# Fitting a helical minibinder to a Methylococcaceae cytochrome c family protein

A binder that covers polar side chains takes away their water, and the contacts it offers must repay that cost. This site, on a cytochrome c family protein from Methylococcaceae, posed that problem across strands and loops where histidines, lysines and hydroxyl groups lay among nonpolar residues.

Target sequence: MKHAALISMGLLFFATPAFAEENAAPQRREDVEQRRQELVPYNSAQALETFSKTVHGGVLHVVAKADNPEQVELIQSHLKKMAEEFRKGDFSSTMRMHGPDMPGLQQLKTAPADDIRYEYKPLPNGAQIHFSTEYPQYVQALHEWLDAQAKDHGNAQVPGHTEHHSGMSE

Starting minibinder, 65 residues: MTFQENFIRIYAELMRAYEAIALERRADDPDMTNEEFEDLLDDYFALALMQAVREAAELEEAERR

All structures were predictions, and each substitution's effect on binding was computed from the modelled interface rather than measured.

## 1. Methionine 50 to leucine

Changing methionine 50 to leucine, on the binder's second helix, left predicted binding about the same. Methionine had rested against the target's loop residues Pro124 and Asn125, whereas leucine, in a shifted pose, reached only Pro124. Nonpolar contact with the proline may have been enough. The starting design remained the current lead.

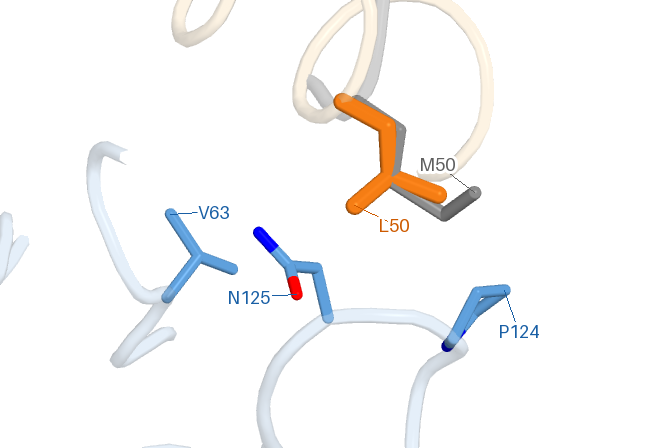
Methionine 50 (gray) to leucine (orange), with target Val63, Pro124 and Asn125 in blue. Each close-up shows one of several predicted models, with close polar atoms joined by dashes; the text counts only contacts that most of the models share.

## 2. Alanine 46 to aspartate

The substitution of alanine 46 to aspartate, also on helix 2, was predicted to bind better. Alanine had only grazed target Leu123 and Gln128. Aspartate hydrogen-bonded to target His61, formed a salt bridge with Lys121 and lay against Leu123, so its carboxylate seemed to satisfy polar partners that a methyl group could not. The pose shifted, and binder Tyr11 gained a hydrogen bond to the backbone of target Pro159, while binder Asp42 exchanged target His130 for His161. This variant became the current lead.

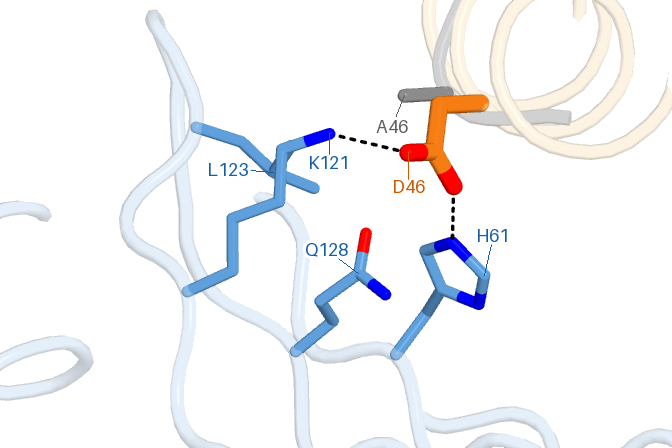
Alanine 46 to aspartate, with target His61, Lys121, Leu123 and Gln128.

## 3. Glutamate 19 to arginine

On helix 1, glutamate 19 to arginine scored below the current lead. Neither side chain held a steady contact with the target, and the only gain was packing between binder Tyr11 and target Pro159. The contacts did not explain the decline.

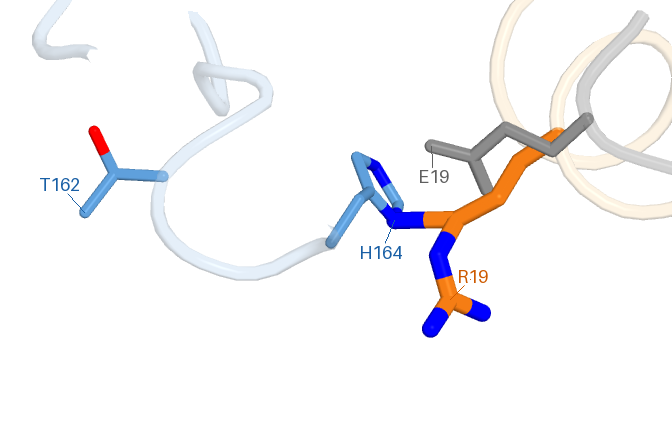
Glutamate 19 to arginine, with target Thr162 and His164.

## 4. Alanine 57 to serine

The modelled interaction got weaker with alanine 57 to serine, late in helix 2. Serine kept alanine's contact with target Lys65 and added a hydrogen bond to its backbone, but binder Glu60 lost its salt bridge to that lysine. The new bond may not have repaid the lost ion pair and the cost of desolvating a hydroxyl.

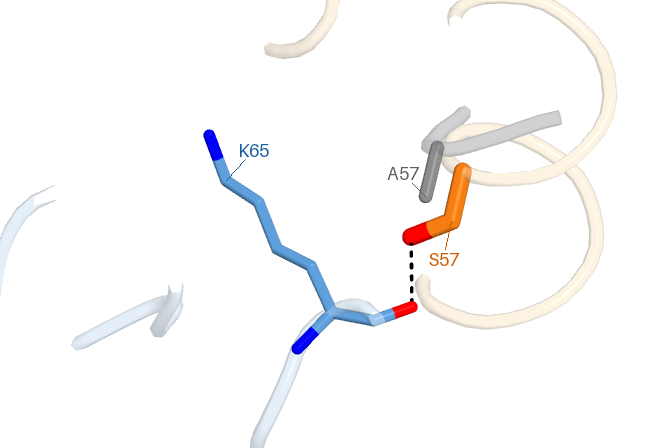
Alanine 57 to serine, beside target Lys65.

## 5. Valine 53 to isoleucine

Valine 53 to isoleucine was expected to reduce affinity sharply. From helix 2, valine had nestled against Leu48 and Val63 on the target's strands; the variant could not be placed with confidence. Since both side chains are nonpolar and beta-branched, a lack of room for the extra carbon was a plausible cause.

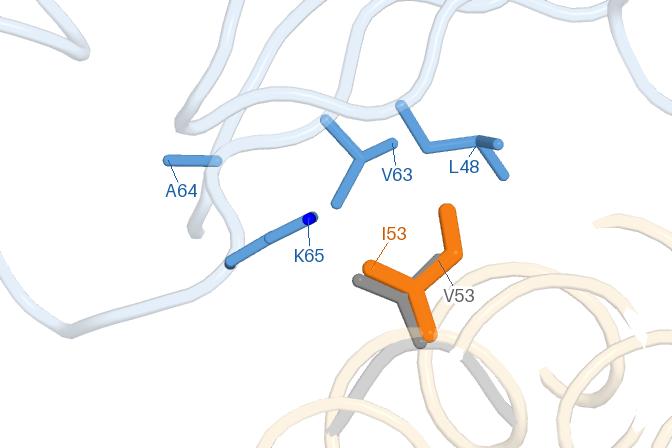
Valine 53 to isoleucine, laid onto the earlier design's pose, with target Leu48, Val63 and Lys65.

## 6. Phenylalanine 3 to glutamate

With phenylalanine 3 changed to glutamate, early in helix 1, the design was predicted to bind far worse. The ring had covered target Leu48 and Lys65. Glutamate still touched Lys65 and formed a salt bridge with it, but gave up Leu48. The binder shifted, gaining contacts with target Glu49 and Thr50 while losing hydrogen bonds to target Pro159 and His161. An ion pair apparently could not replace the ring's packing.

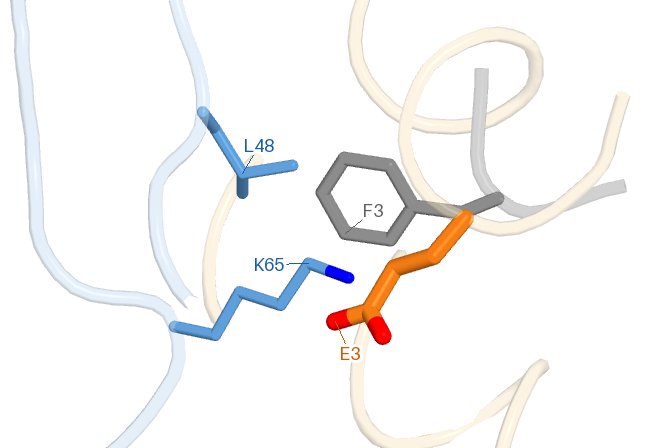
Phenylalanine 3 to glutamate, with target Leu48 and Lys65.

## 7. Phenylalanine 45 to glutamine

With phenylalanine 45 changed to glutamine, on helix 2, the modelled interaction got much stronger. Phenylalanine had pressed against target Ser52, Val59, His61 and Gly160. Glutamine kept the His61 contact and hydrogen-bonded to Ser52, suggesting that this partly polar patch suited an amide better than a ring.

Elsewhere, binder Gln4 bonded to the backbone of target Asn155 and binder Tyr11 settled against target Pro159, although binder Ile8, Met50 and Glu60 lost contacts. The variant became the current lead, carrying Asp46 and Gln45.

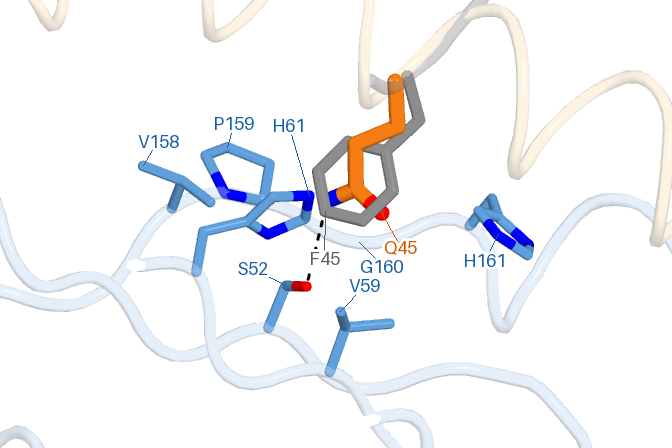
Phenylalanine 45 to glutamine, with target Ser52, Val59, His61 and Gly160.

## 8. Leucine 49 to alanine

Leucine 49 to alanine scored far below the current lead. Leucine, in the middle of helix 2, had spanned Thr50, His61 and Val63 on the target's strands. No reliable pose emerged for alanine, whose methyl group was probably too small to fill that space.

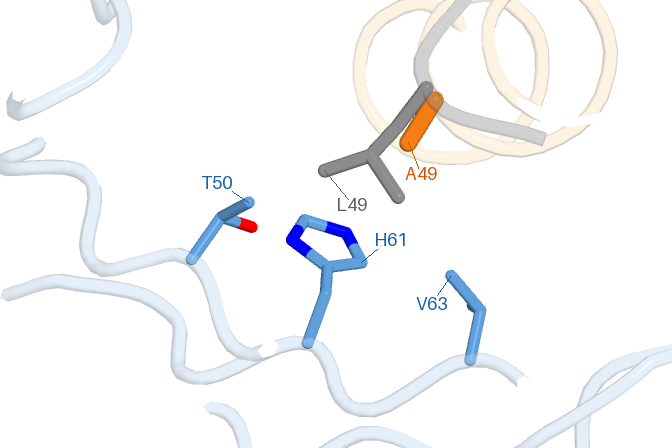
Leucine 49 to alanine, with target Thr50, His61 and Val63.

## 9. Methionine 50 to glutamine

Changing methionine 50 to glutamine was expected to reduce affinity. Glutamine touched target Val63 and Leu123 and hydrogen-bonded to the backbone of Asn125, but lost methionine's contact with Pro124. The tolerated leucine had kept that contact, so nonpolar packing on the proline seemed more valuable than the added bond.

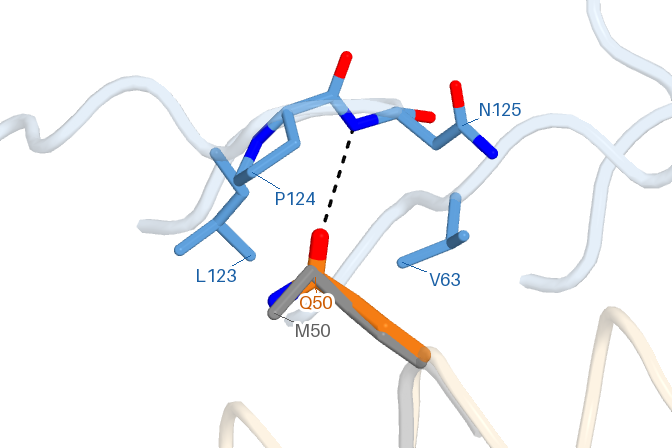
Methionine 50 to glutamine, with target Val63, Leu123, Pro124 and Asn125.

## 10. Aspartate 46 to serine

The aspartate 46 to serine variant was predicted to bind worse. Serine hydrogen-bonded to target His61 and Gln128 and stayed against Leu123, but could not form the salt bridge to Lys121. Binder Asp42 regained its bond to target His130, while binder Leu49 lost target Val63. With both alanine and serine ranking below aspartate, the negative charge appeared to matter.

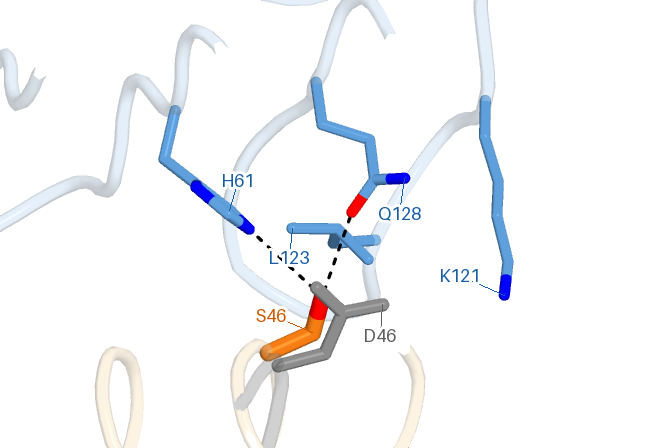
Aspartate 46 to serine, with target His61, Lys121, Leu123 and Gln128.

## 11. Leucine 49 to asparagine

Leucine 49 to asparagine scored about level with the current lead, which was retained. Asparagine stayed on target His61, hydrogen-bonded to Thr50 and let go of Val63. Binder Ile8, Met50 and Glu60 recovered contacts, while binder Gln4 lost its bond to target Asn155. A polar group of roughly leucine's size seemed acceptable here, perhaps because these changes balanced.

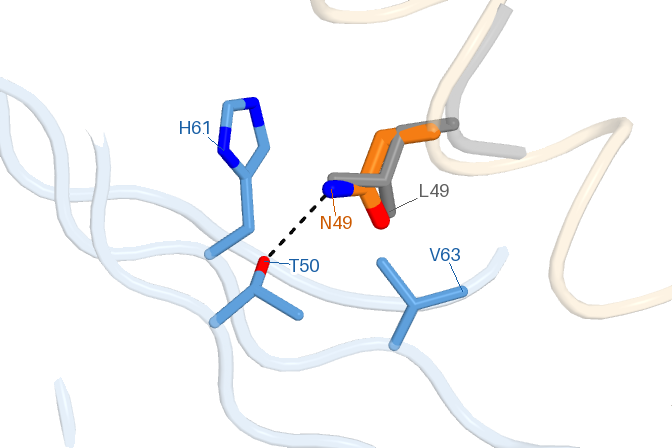
Leucine 49 to asparagine, with target Thr50, His61 and Val63.

## 12. Phenylalanine 3 to glutamine

The modelled interaction became much weaker with phenylalanine 3 to glutamine. Without the ring that had lain on target Leu48 and Lys65, the binder's placement was uncertain. Because glutamine is neutral, the earlier result with glutamate was unlikely to reflect charge alone.

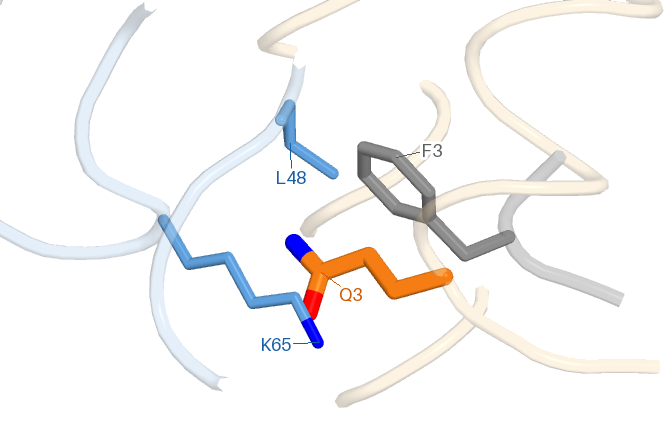
Phenylalanine 3 to glutamine, with target Leu48 and Lys65.

## 13. Leucine 49 to histidine

Leucine 49 to histidine was expected to reduce affinity greatly. Histidine touched target Thr50 and His61 and hydrogen-bonded to Thr50, but no longer met Val63. The pose moved, separating binder Val53 from target Lys65 and breaking the bond from binder Gln4 to target Asn155. Asparagine had also bonded to Thr50 without penalty, which pointed to the bulkier, rigid ring as the difficulty.

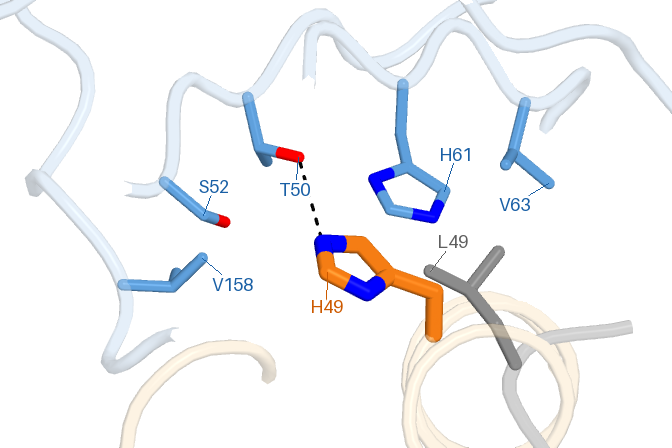
Leucine 49 to histidine, with target Thr50, Ser52, His61 and Val63.

## 14. Tyrosine 11 to tryptophan

On helix 1, tyrosine 11 to tryptophan was predicted to bind far worse. Tyrosine had lain along target Val158 and Pro159 and hydrogen-bonded to the proline's backbone. Tryptophan gave no dependable pose. It is larger and lacks the hydroxyl, and either difference could have spoiled the fit to this loop.

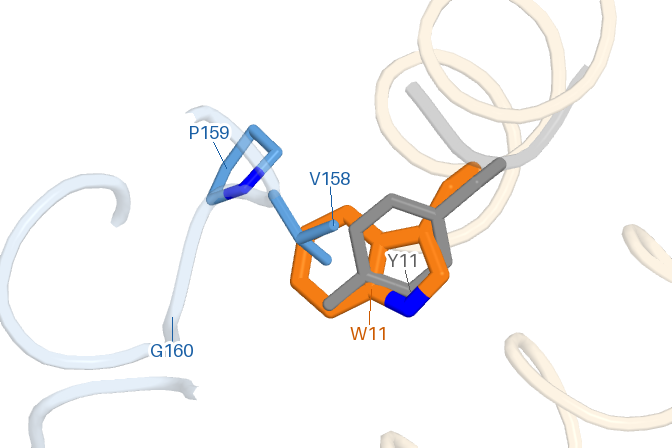
Tyrosine 11 to tryptophan, with target Val158, Pro159 and Gly160.

## 15. Phenylalanine 3 to isoleucine

Phenylalanine 3 to isoleucine scored far below the current lead. As with glutamine, the complex could not be modelled confidently. Nonpolar character alone thus seemed insufficient: covering target Leu48 and Lys65 probably required the reach and flat face of the ring.

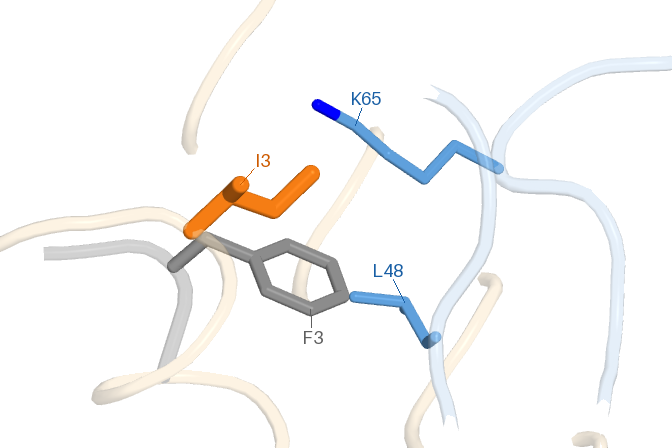
Phenylalanine 3 to isoleucine, with target Leu48 and Lys65.

## 16. Leucine 41 to tyrosine

Predicted binding was essentially unchanged by leucine 41 to tyrosine, on helix 2. Leucine had contacted target His161 and His164, and tyrosine kept only His161. Binder Gln4 lost its bond to target Asn155, and binder Tyr11 its packing on target Pro159. The position appeared to tolerate a ring without profiting from it, and leucine stayed.

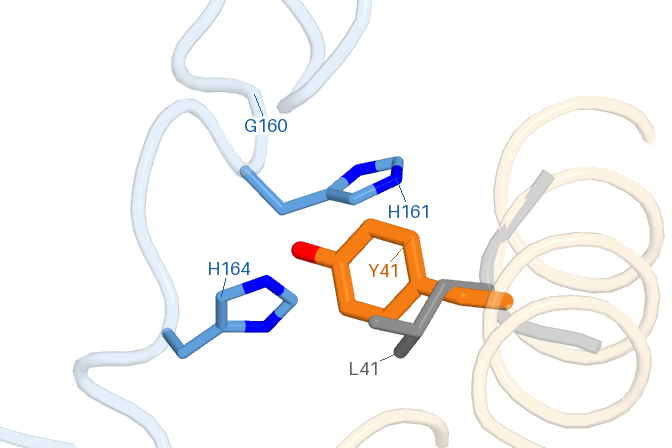
Leucine 41 to tyrosine, with target Gly160, His161 and His164.

## 17. Leucine 49 to valine

Leucine 49 to valine was expected to enhance affinity. Valine touched only target His61, where leucine had also reached Thr50 and Val63, and binder Glu60 regained its salt bridge to target Lys65. Valine's own contacts did not explain the gain. Its compact shape may have let the helix seat better while supplying bulk that alanine lacked. Val49 joined Gln45 and Asp46 in the current lead.

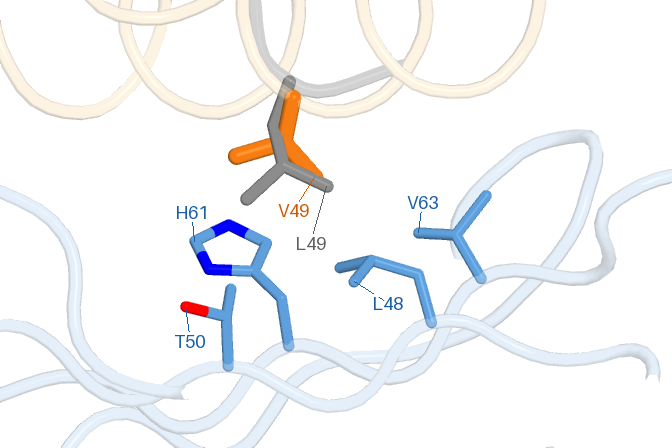
Leucine 49 to valine, with target Leu48, Thr50, His61 and Val63.

## 18. Glutamate 38 to threonine

The modelled interaction held about steady with glutamate 38 to threonine, early in helix 2. Glutamate had only brushed target Val55, His56 and His161. Threonine hydrogen-bonded to target His165, and binder Glu19 to target His164. Such peripheral bonds probably added little in competition with water, and the substitution was not kept.

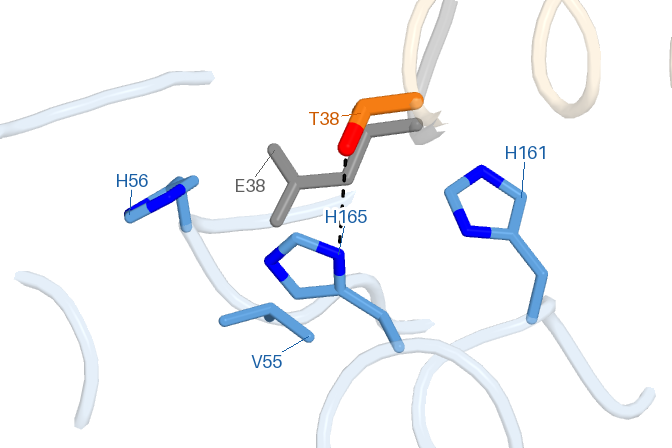
Glutamate 38 to threonine, with target Val55, His56, His161 and His165.

## 19. Glutamate 19 to arginine

Repeated on the current lead, glutamate 19 to arginine scored about the same. Glutamate had no stable partner, and arginine only skimmed target Glu163 and His164. The earlier penalty did not recur, but the charge reversal offered no predicted benefit in either background, and Glu19 stayed.

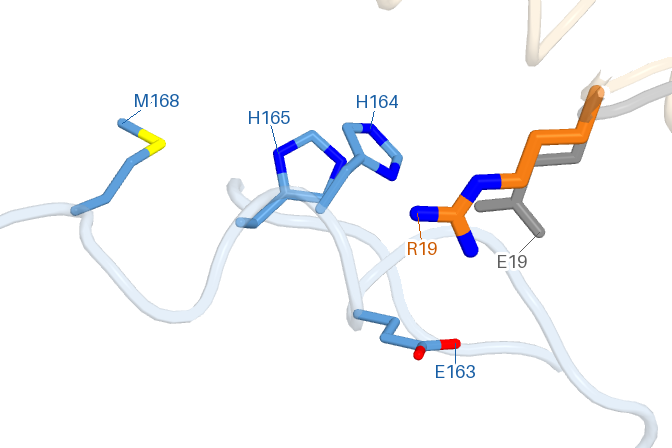
Glutamate 19 to arginine, with target Glu163, His164, His165 and Met168.

## The resulting design

Variant 17 was the best overall: MTFQENFIRIYAELMRAYEAIALERRADDPDMTNEEFEDLLDDYQDLAVMQAVREAAELEEAERR

It combined phenylalanine 45 to glutamine, alanine 46 to aspartate and leucine 49 to valine. Its interface was confidently modelled, and it was predicted to bind far better than the starting design.

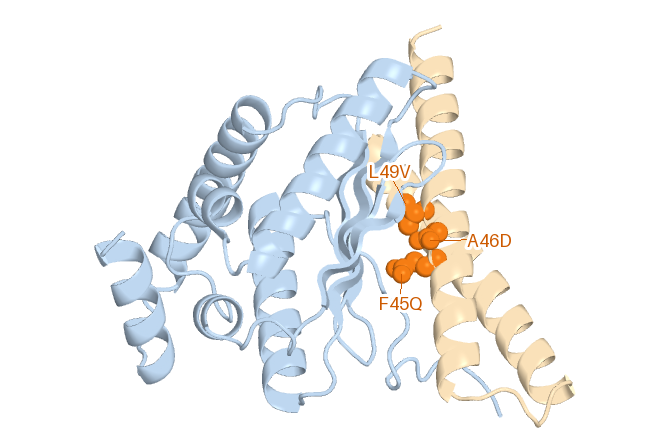
The final complex, with the target pale blue, the binder pale orange and side chains that differ from the start as orange spheres.

## What this target wants from a binder

Around target His61, the predictions favored compact side chains and matched polar groups. These were an amide at binder position 45 for target Ser52, a carboxylate at 46 for target His61, Gln128 and Lys121, and valine at 49. Leucine and asparagine were workable at 49, whereas alanine seemed too small and histidine too bulky.

Around that center, they favored closely fitted packing: binder Phe3 on target Leu48 and Lys65, binder Tyr11 on target Val158 and Pro159, and binder Val53 on target Leu48 and Val63. Binder position 50 did best with a nonpolar residue facing target Pro124, and position 57 preferred alanine to serine. The substitutions tried at binder positions 19, 38 and 41 brought no gain.

The predictions argued against removing the ring at binder position 3, enlarging 11 or 53, or trading an existing packing contact or salt bridge merely to add a hydrogen bond.